An antibody Fv against an Azospirillum PepSY domain-containing protein

The target, a PepSY domain-containing protein from Azospirillum: MFGTVLPAAAQSPATQAAPAQSTPALPLFDPANPPRIDAGPLAPGATAFTEAQARRWLMRAGMSNITDLMLGEDGIWRGQAERQGNLFPVSLDRNGDIATH

The starting Fv: VH: DVQLQESGPSLVKPSQTLSLTCSVTGDSVTSRNWSWIRKFPGNRLEYMGFVLYKGKTNYNPSLKSRISITRDTSKNQYYLDLNSVTTEDTATYYCANQIGTYWGQGTLVTVSA VL: DIVLTQSPATLSVTPGNSVSLSCRASQSVGKRLHWYQQKSHESPRLLIKYASTLESGIPSRFSGSGSGTDFTLSINSVETEDFGMYFCQQYTWKGATFGGGTKLEIK

Folding the sequences together gives this model.
């Protein structure tokens, strides 16, 4: 009688739940398929990006002077970036898709 | 090369709307964030507002009830409208890109009865 | 809102001497602090971006330093063409703030 609140229920056959709880994987940068910018709604969810990796991803997408990067509870990195002489808010999802605002 | 030029009236009566045009050449008005800035007598600069390249505007809170910044992509221009002007709105008005690398030459607007 | 306080308001200098101009922010702006020069009858000219990065075409006698709340523009060996107004500025995508300016004039 150990009070494993989750494991006691999780040791039943139902503990092999659907793969909806996949481990996030860091997207691979491909120069032939550069990061998508403003291609549509961003995908919330757990992200493999650290702050340093998010910064590098945005830099590889042609951005500079990236500041105030913060990870939201929805799994989206938000900050501001400069590109082609413009400073704007930027968001990065777990798939490496970028939105400007 | 990018060039900016302000145009509009040099004299506006109190309570009227001040309307200025910035003509942009060498770049698209939709490719950059554009601003209006003014310099008062006594050499104080004031940021008035931006229009972002996606069309969103951000205004100085002190002007928020009176200011409008808009664009016309077909004419490659952006505009300032400042409502209900007073003599305290007398200034030289500049258009510039957001990061301040390109500036118009400025236009003096006097608000006088 | 972020307030930028420049000092001194006026700085008199003999050409050939060096000067430093101060800008203090009411809250931290990191390195997002920029410097402009405006001579009489001219538009502002960007000198320094992000506290210390010299803009292309600006003489190397200009330099900037600082981060957080305290920033300095230095002019090594002032030339007669350097007299005029100097403004600090911060900006984000939400707006910008200018300091009150420092007038650099001949002593």
């Amino acid at each position: 009688m150990f009070g494993t609140v989750l494991p006691a229920a999780a040791q039943s056959p139902a503990t092999q739940a659907a793969p909806a709880q996949s481990t996030p994987a860091l997207p691979l940068f491909d120069p032939a398929n550069p990061p998508r910018i403003d291609a549509g709604p961003l995908a919330p969810g757990a992200t493999a990006f650290t702050e340093a990796q998010a910064r590098r991803w945005l830099m590889r997408a042609g951005m500079s002077n990236i500041t105030d990067l913060m990870l939201g509870e929805d799994g989206i990195w938000r900050g501001q970036a400069e590109r082609q002489g413009n400073l704007f808010p930027v968001s990065l999802d777990r798939n490496g898709d970028i939105a400007t605002h | 090369d990018v060039q900016l030029q302000e145009s509009g009236p040099s004299l506006v009566k109190p309570s009227q709307t001040l309307s200025l045009t910035c003509s942009v050449t060498g770049d698209s008005v939709t490719s950059r964030n554009w601003s209006w800035i003014r310099k008062f007598p006594g050499n104080r600069l004031e940021y008035m507002g931006f229009v972002l390249y996606k069309g969103k505007t951000n205004y100085n809170p002190s002007l928020k009830s009176r200011i409008s910044i808009t664009r016309d992509t077909s004419k490659n221009q952006y505009y300032l409208d400042l409502n209900s002007v007073t003599t305290e709105d007398t200034a030289t008005y500049y258009c510039a890109n957001q990061i301040g690398t390109y500036w118009g030459q400025g236009t003096l607007v006097t608000v006088s009865a | 809102d972020i307030v930028l306080t420049q000092s001194p308001a006026t700085l008199s200098v003999t050409p050939g001497n060096s000067v430093s101009l101060s800008c203090r922010a009411s809250q931290s702006v990191g390195k997002r602090l920029h410097w402009y020069q405006q001579k009489s009858h001219e538009s502002p000219r960007l000198l320094i971006k992000y506290a210390s990065t010299l803009e292309s075409g600006i003489p190397s006698r200009f330099s900037g330093s600082g981060s957080g709340t305290d920033f300095t523009l230095s002019i090594n060996s002032v030339e007669t063409e350097d007299f005029g107004m100097y403004f600090c500025q911060q900006y984000t995508w939400k707006g910008a703030t200018f300091g009150g300016g420092t007038k650099l004039e001949i002593k």

The site comprised strand residues Q80, E82 and N86 to P89, with loops contributing N65, T67, D68, Q84 and G85. Target residues carry no prefix, while H: and L: mark the binder's heavy and light chains, each numbered sequentially. Nothing here was measured; every structure and outcome was predicted.

In the starting model, H:S31 and H:N33 made backbone hydrogen bonds to N86, and H:Q98 lay against L87, hydrogen bonding to its main chain. H:Y53 rested on F88, and salt bridges joined H:K54 to D38 and L:R32 to D68. Each step was built on and compared with the reference, the best design so far.

Our model estimated that the first step, H:I99P + L:Y50F, diminished binding. H:I99 had made no lasting contact and L:Y50 had only grazed L87, so the old contacts explained little, and the variant could not be placed reliably. Proline may have distorted CDR-H3, or the tyrosine hydroxyl may have mattered.

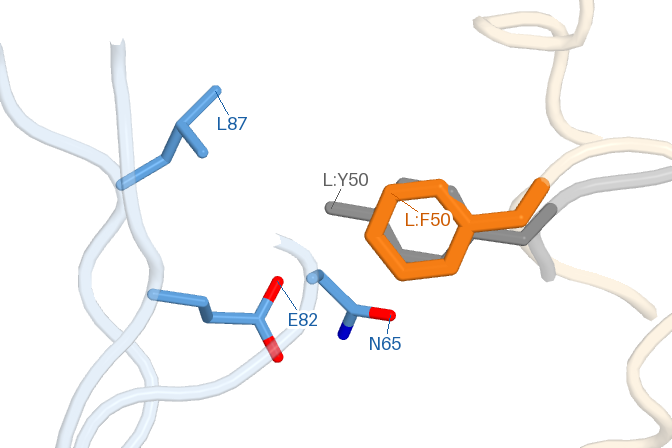
L:Y50F overlaid on the reference pose near N65, E82 and L87, with the old side chain gray, the new one orange and target residues blue. Dashes in these pictures mark polar contacts in a single prediction; some don't hold up in repeat predictions, and the text doesn't count them.

H:N33D + H:K54R was expected to weaken the complex severely. H:N33 had lain against N86 and H:K54 had paired with D38, whereas the variant had no dependable pose. Since arginine preserves the positive charge, an acid beside N86 seemed the likelier culprit, though the mutations were not separated.

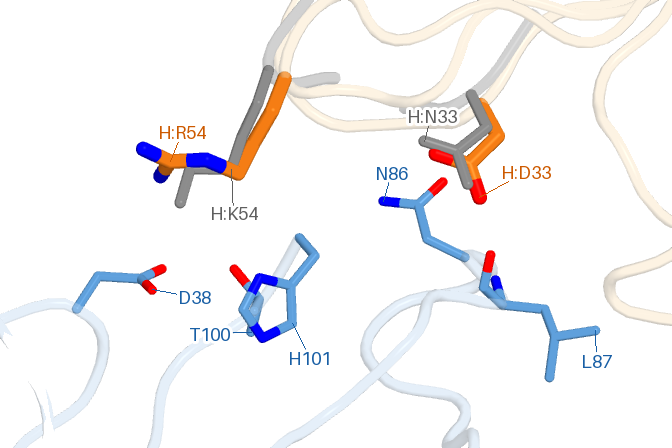
H:N33D + H:K54R overlaid on the reference pose, with D38, N86, L87, T100 and H101.

In this model, H:R32Q + H:I99S appeared to leave binding no better or worse. The glutamine settled against N86 and hydrogen bonded to it, where arginine had only brushed G85 and N86, and the serine just reached N86. Perhaps the new bond merely repaid the cost of displacing water. The starting design remained the reference.

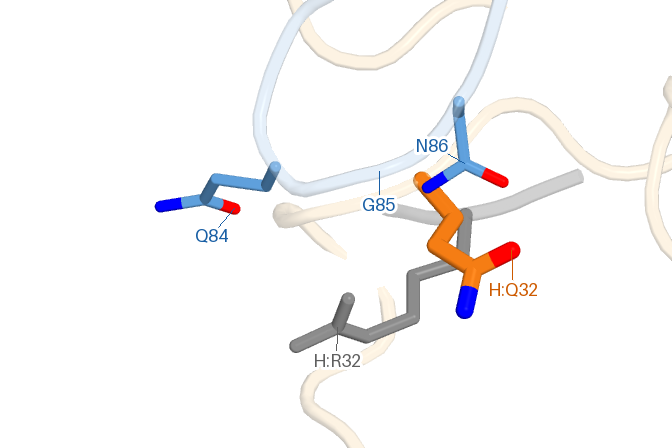
H:R32Q beside Q84, G85 and N86.

Per the model, H:S31N + H:Y53V enhanced recognition of the target, and it became the reference. H:N31 kept the backbone bond to N86, while the valine gave up the ring's contact with F88 and only skimmed N86. The pose shifted, bringing L:Y50 against T67 and E82, and L:T92 against Q80. The benefit may thus have come from reseating the light chain, away from either mutation.

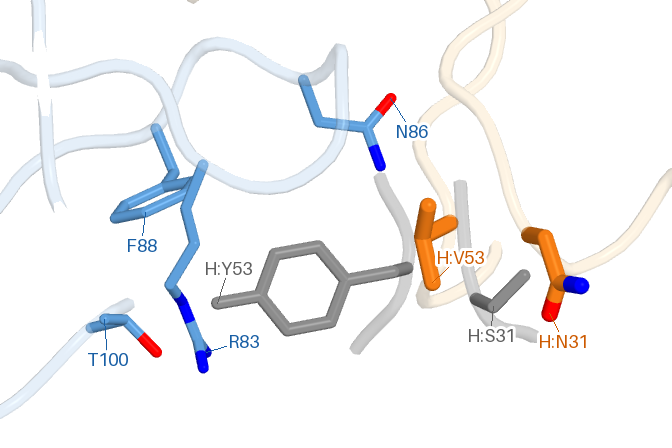
H:S31N + H:Y53V with R83, N86, F88 and T100.

L:Y50G + L:T92S was predicted to reduce affinity. L:Y50 had spanned N65, T67 and E82, hydrogen bonding to the glutamate, and glycine retained none of this. Serine also loosened the contact with Q80. A new salt bridge from L:K49 to E82 and a hydrogen bond from H:K54 to T100 apparently did not compensate.

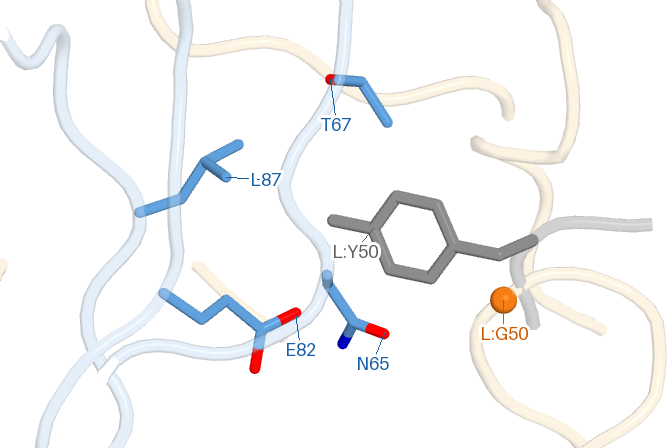
L:Y50G with N65, T67, E82 and L87.

The H:Q98H + H:I99T variant was computed to bind less well. Histidine still lay on L87 but lost the glutamine's bond to its backbone. Threonine replaced isoleucine's packing against G85 with a hydrogen bond to that residue's main chain, and H:K54 gained one to T100. The glutamine amide may have offered a geometry that polar contacts elsewhere could not replace.

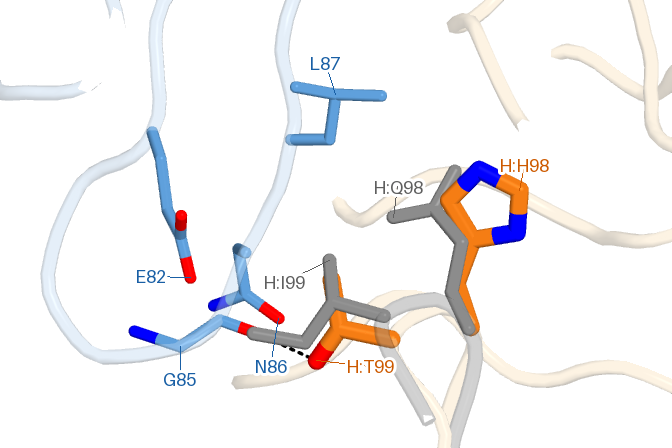
H:Q98H + H:I99T with E82, G85, N86 and L87.

Our model estimated that L:R32K + L:Y91N sharply diminished binding. L:R32 had formed the salt bridge to D68 and L:Y91 had leaned on L87; no trustworthy pose emerged for the variant. Lysine keeps the charge but lacks arginine's broad guanidinium group, and asparagine offers a leucine little nonpolar surface, so either could have contributed.

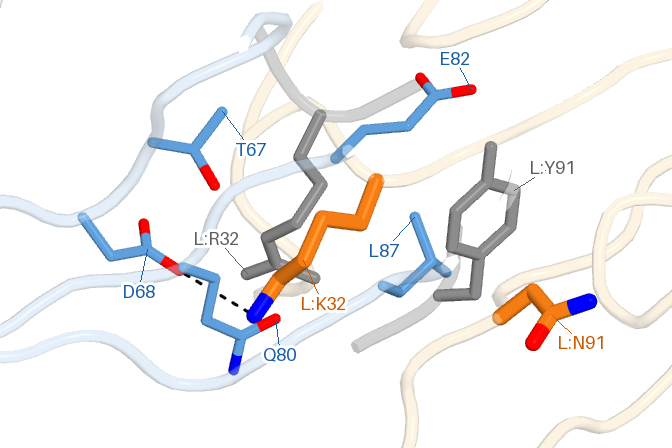
L:R32K + L:Y91N with T67, D68, Q80, E82 and L87.

H:L52D + L:Y91R was expected to strengthen the complex greatly, and both mutations were carried forward. Neither H:L52 nor H:D52 engaged the target steadily. L:R91 lay against L87 as the tyrosine had, L:R32 added packing against D68, and L:T92 eased off Q80. These modest changes did not explain so large a gain. Arginine's long stem can cover a leucine while its charge might suit nearby E82, but no such salt bridge was seen.

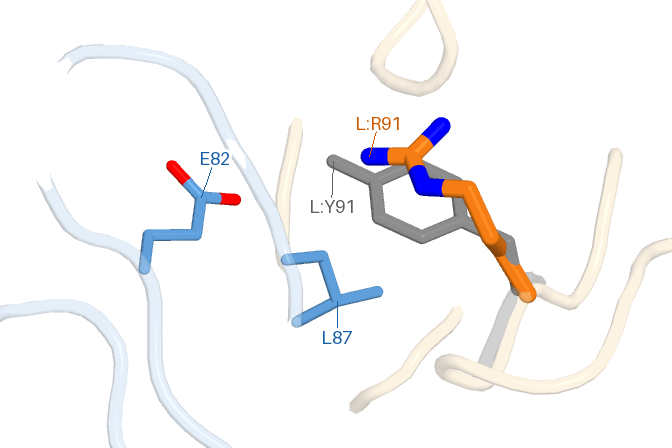
L:Y91R beside E82 and L87.

In this model, H:K54E + H:Q98K appeared to leave the Fv far worse at binding. By then H:K54 only skirted D38, T100 and H101, while H:Q98 still held the L87 backbone. The variant's placement was uncertain, but glutamate near D38 could have been repulsive, and lysine may have been a poor substitute for the neutral amide.

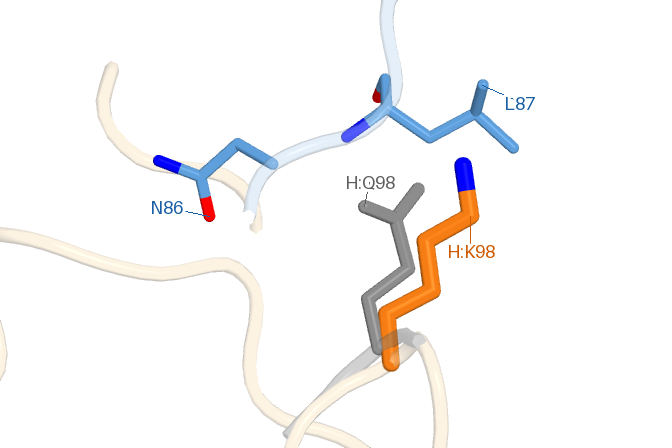
H:Q98K overlaid on the reference pose beside N86 and L87.

Per the model, L:R32N + L:R91Q badly impaired recognition. The asparagine hydrogen bonded to T67, D68 and Q80 but could not keep the salt bridge, and the glutamine scarcely reached L87. The pose moved, costing H:N33 a bond to the L87 backbone and L:Y50 its packing on E82. Neutral amides seemed unable to replace the charge and reach of these arginines.

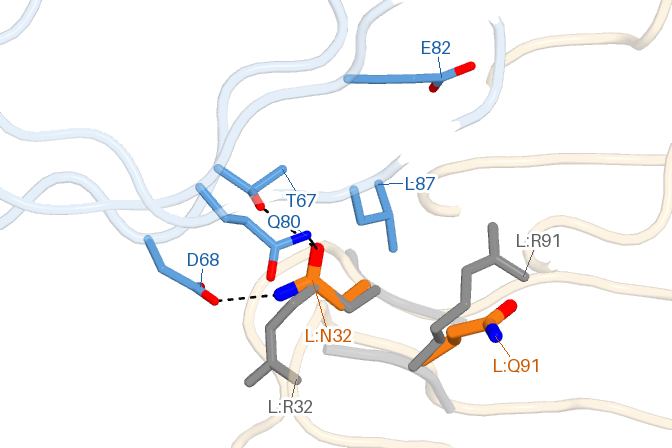
L:R32N + L:R91Q with T67, D68, Q80, E82 and L87.

The prediction for H:K56T + H:Q98F was a large loss of affinity. H:K56 had been only marginally in touch with target residue H101, so suspicion fell on the phenylalanine, whose side chain cannot hydrogen bond to the L87 backbone as glutamine's had. No reliable pose was available to check this.

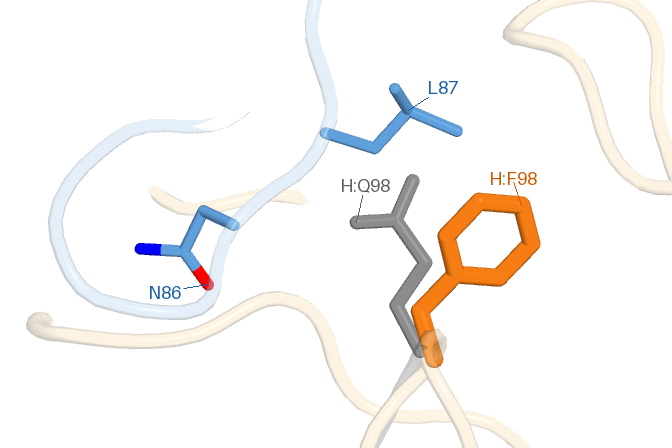
H:Q98F overlaid on the reference pose beside N86 and L87.

The H:I99V + L:Y50E variant was modelled as binding far worse. The shorter valine largely withdrew from E82 and G85, where isoleucine had rested. The glutamate still met N65, but lost T67 and put a negative charge close to E82, formerly the tyrosine's hydrogen bond partner. Repulsion probably compounded the lost packing.

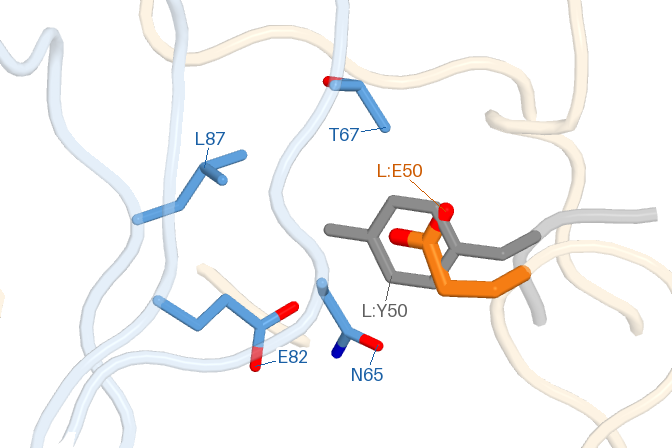
L:Y50E with N65, T67, E82 and L87.

Our model estimated that H:I99D + L:R91Y greatly diminished binding. H:I99 had covered E82 and G85, and L:R91 had covered L87; the variant could not be positioned with confidence. Adding an acid and removing a base near E82 plausibly hurt, though this pairing left the effect of restoring tyrosine unresolved.

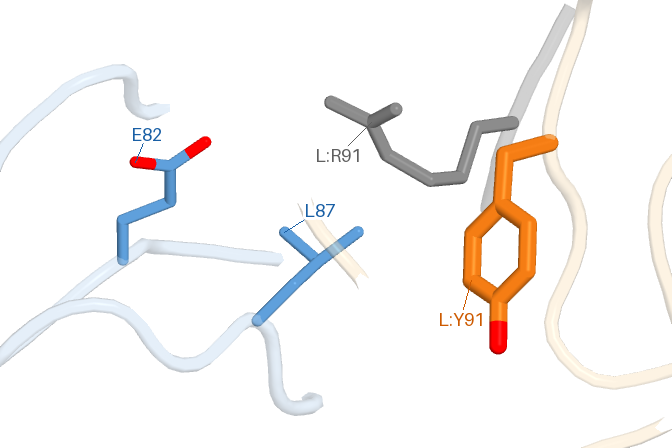
L:R91Y overlaid on the reference pose beside E82 and L87.

H:N33Y + L:T92H was expected to strengthen the complex, and it became the reference. H:Y33 kept the backbone bond and packing at N86, gave up asparagine's bond to the L87 backbone, and reached F88. L:H92, like the threonine, made only glancing contacts. Returning an aromatic ring to F88 was the more evident explanation, although the histidine may have contributed.

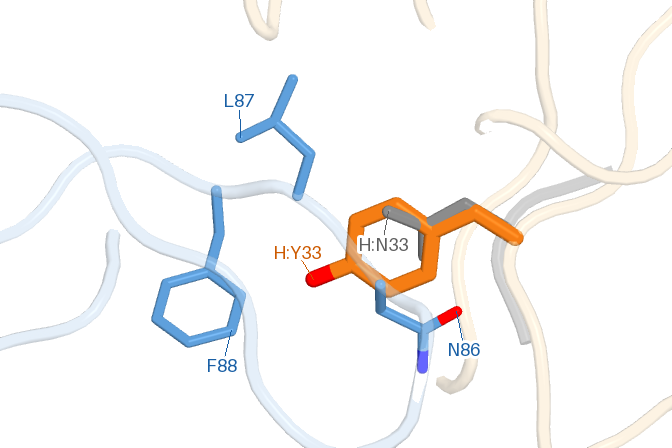
H:N33Y beside N86, L87 and F88.

In this model, H:Y33N + L:Y50T appeared to leave the Fv worse at binding. Asparagine recovered its bond to the L87 backbone but surrendered F88, while threonine hydrogen bonded to N65 without reaching T67 or E82. New contacts from L:R32 and L:R91 to Q80 seemingly fell short of replacing the aromatic rings.

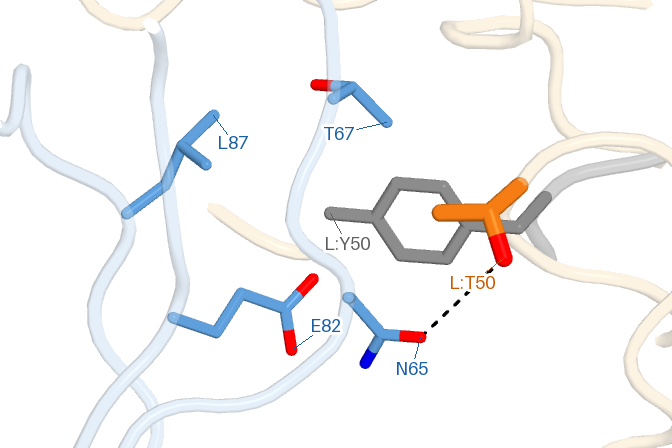
L:Y50T with N65, T67, E82 and L87.

The best design overall carried H:S31N + H:N33Y + H:L52D + H:Y53V + L:Y91R + L:T92H. It was predicted to bind far better than the start, with a confidently modelled interface.

Its sequence: VH: DVQLQESGPSLVKPSQTLSLTCSVTGDSVTNRYWSWIRKFPGNRLEYMGFVDVKGKTNYNPSLKSRISITRDTSKNQYYLDLNSVTTEDTATYYCANQIGTYWGQGTLVTVSA VL: DIVLTQSPATLSVTPGNSVSLSCRASQSVGKRLHWYQQKSHESPRLLIKYASTLESGIPSRFSGSGSGTDFTLSINSVETEDFGMYFCQQRHWKGATFGGGTKLEIK

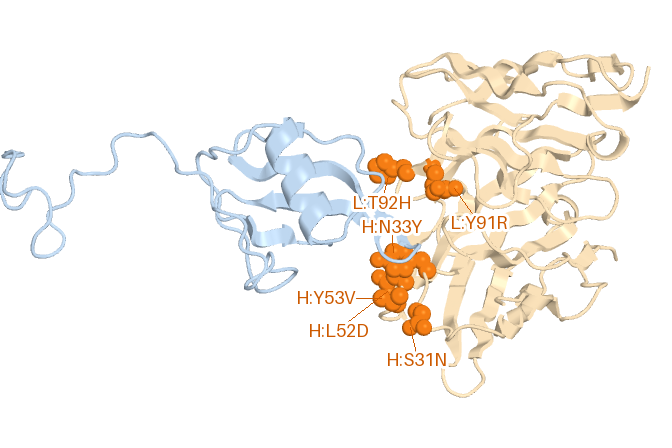
The final complex, with the target pale blue, the binder pale orange and side chains that differ from the start as orange spheres.

Taken together, the predictions favored a binder that gripped the N86 to P89 strand through both hydrogen bonds and packing. H:N31 and H:Y33 supplied backbone bonds to N86, with the aromatic ring reaching F88, and the H:Q98 amide met the L87 backbone. The long L:R91 side chain covered L87, while L:W93, never varied, spread over Q80, L87, F88 and P89. On the neighboring acidic surface, the preferred residues were L:R32 for its salt bridge to D68, L:Y50 for a ring across N65 and T67 with a hydrogen bond to E82, and H:I99 for packing on E82 and G85.

Because mutations came in pairs, these individual preferences remained inferences. With that caution, the predictions argued against placing acids near E82, shrinking L:Y50, replacing H:Q98 or shortening the arginines L:R32 and L:R91, even when new hydrogen bonds appeared in exchange.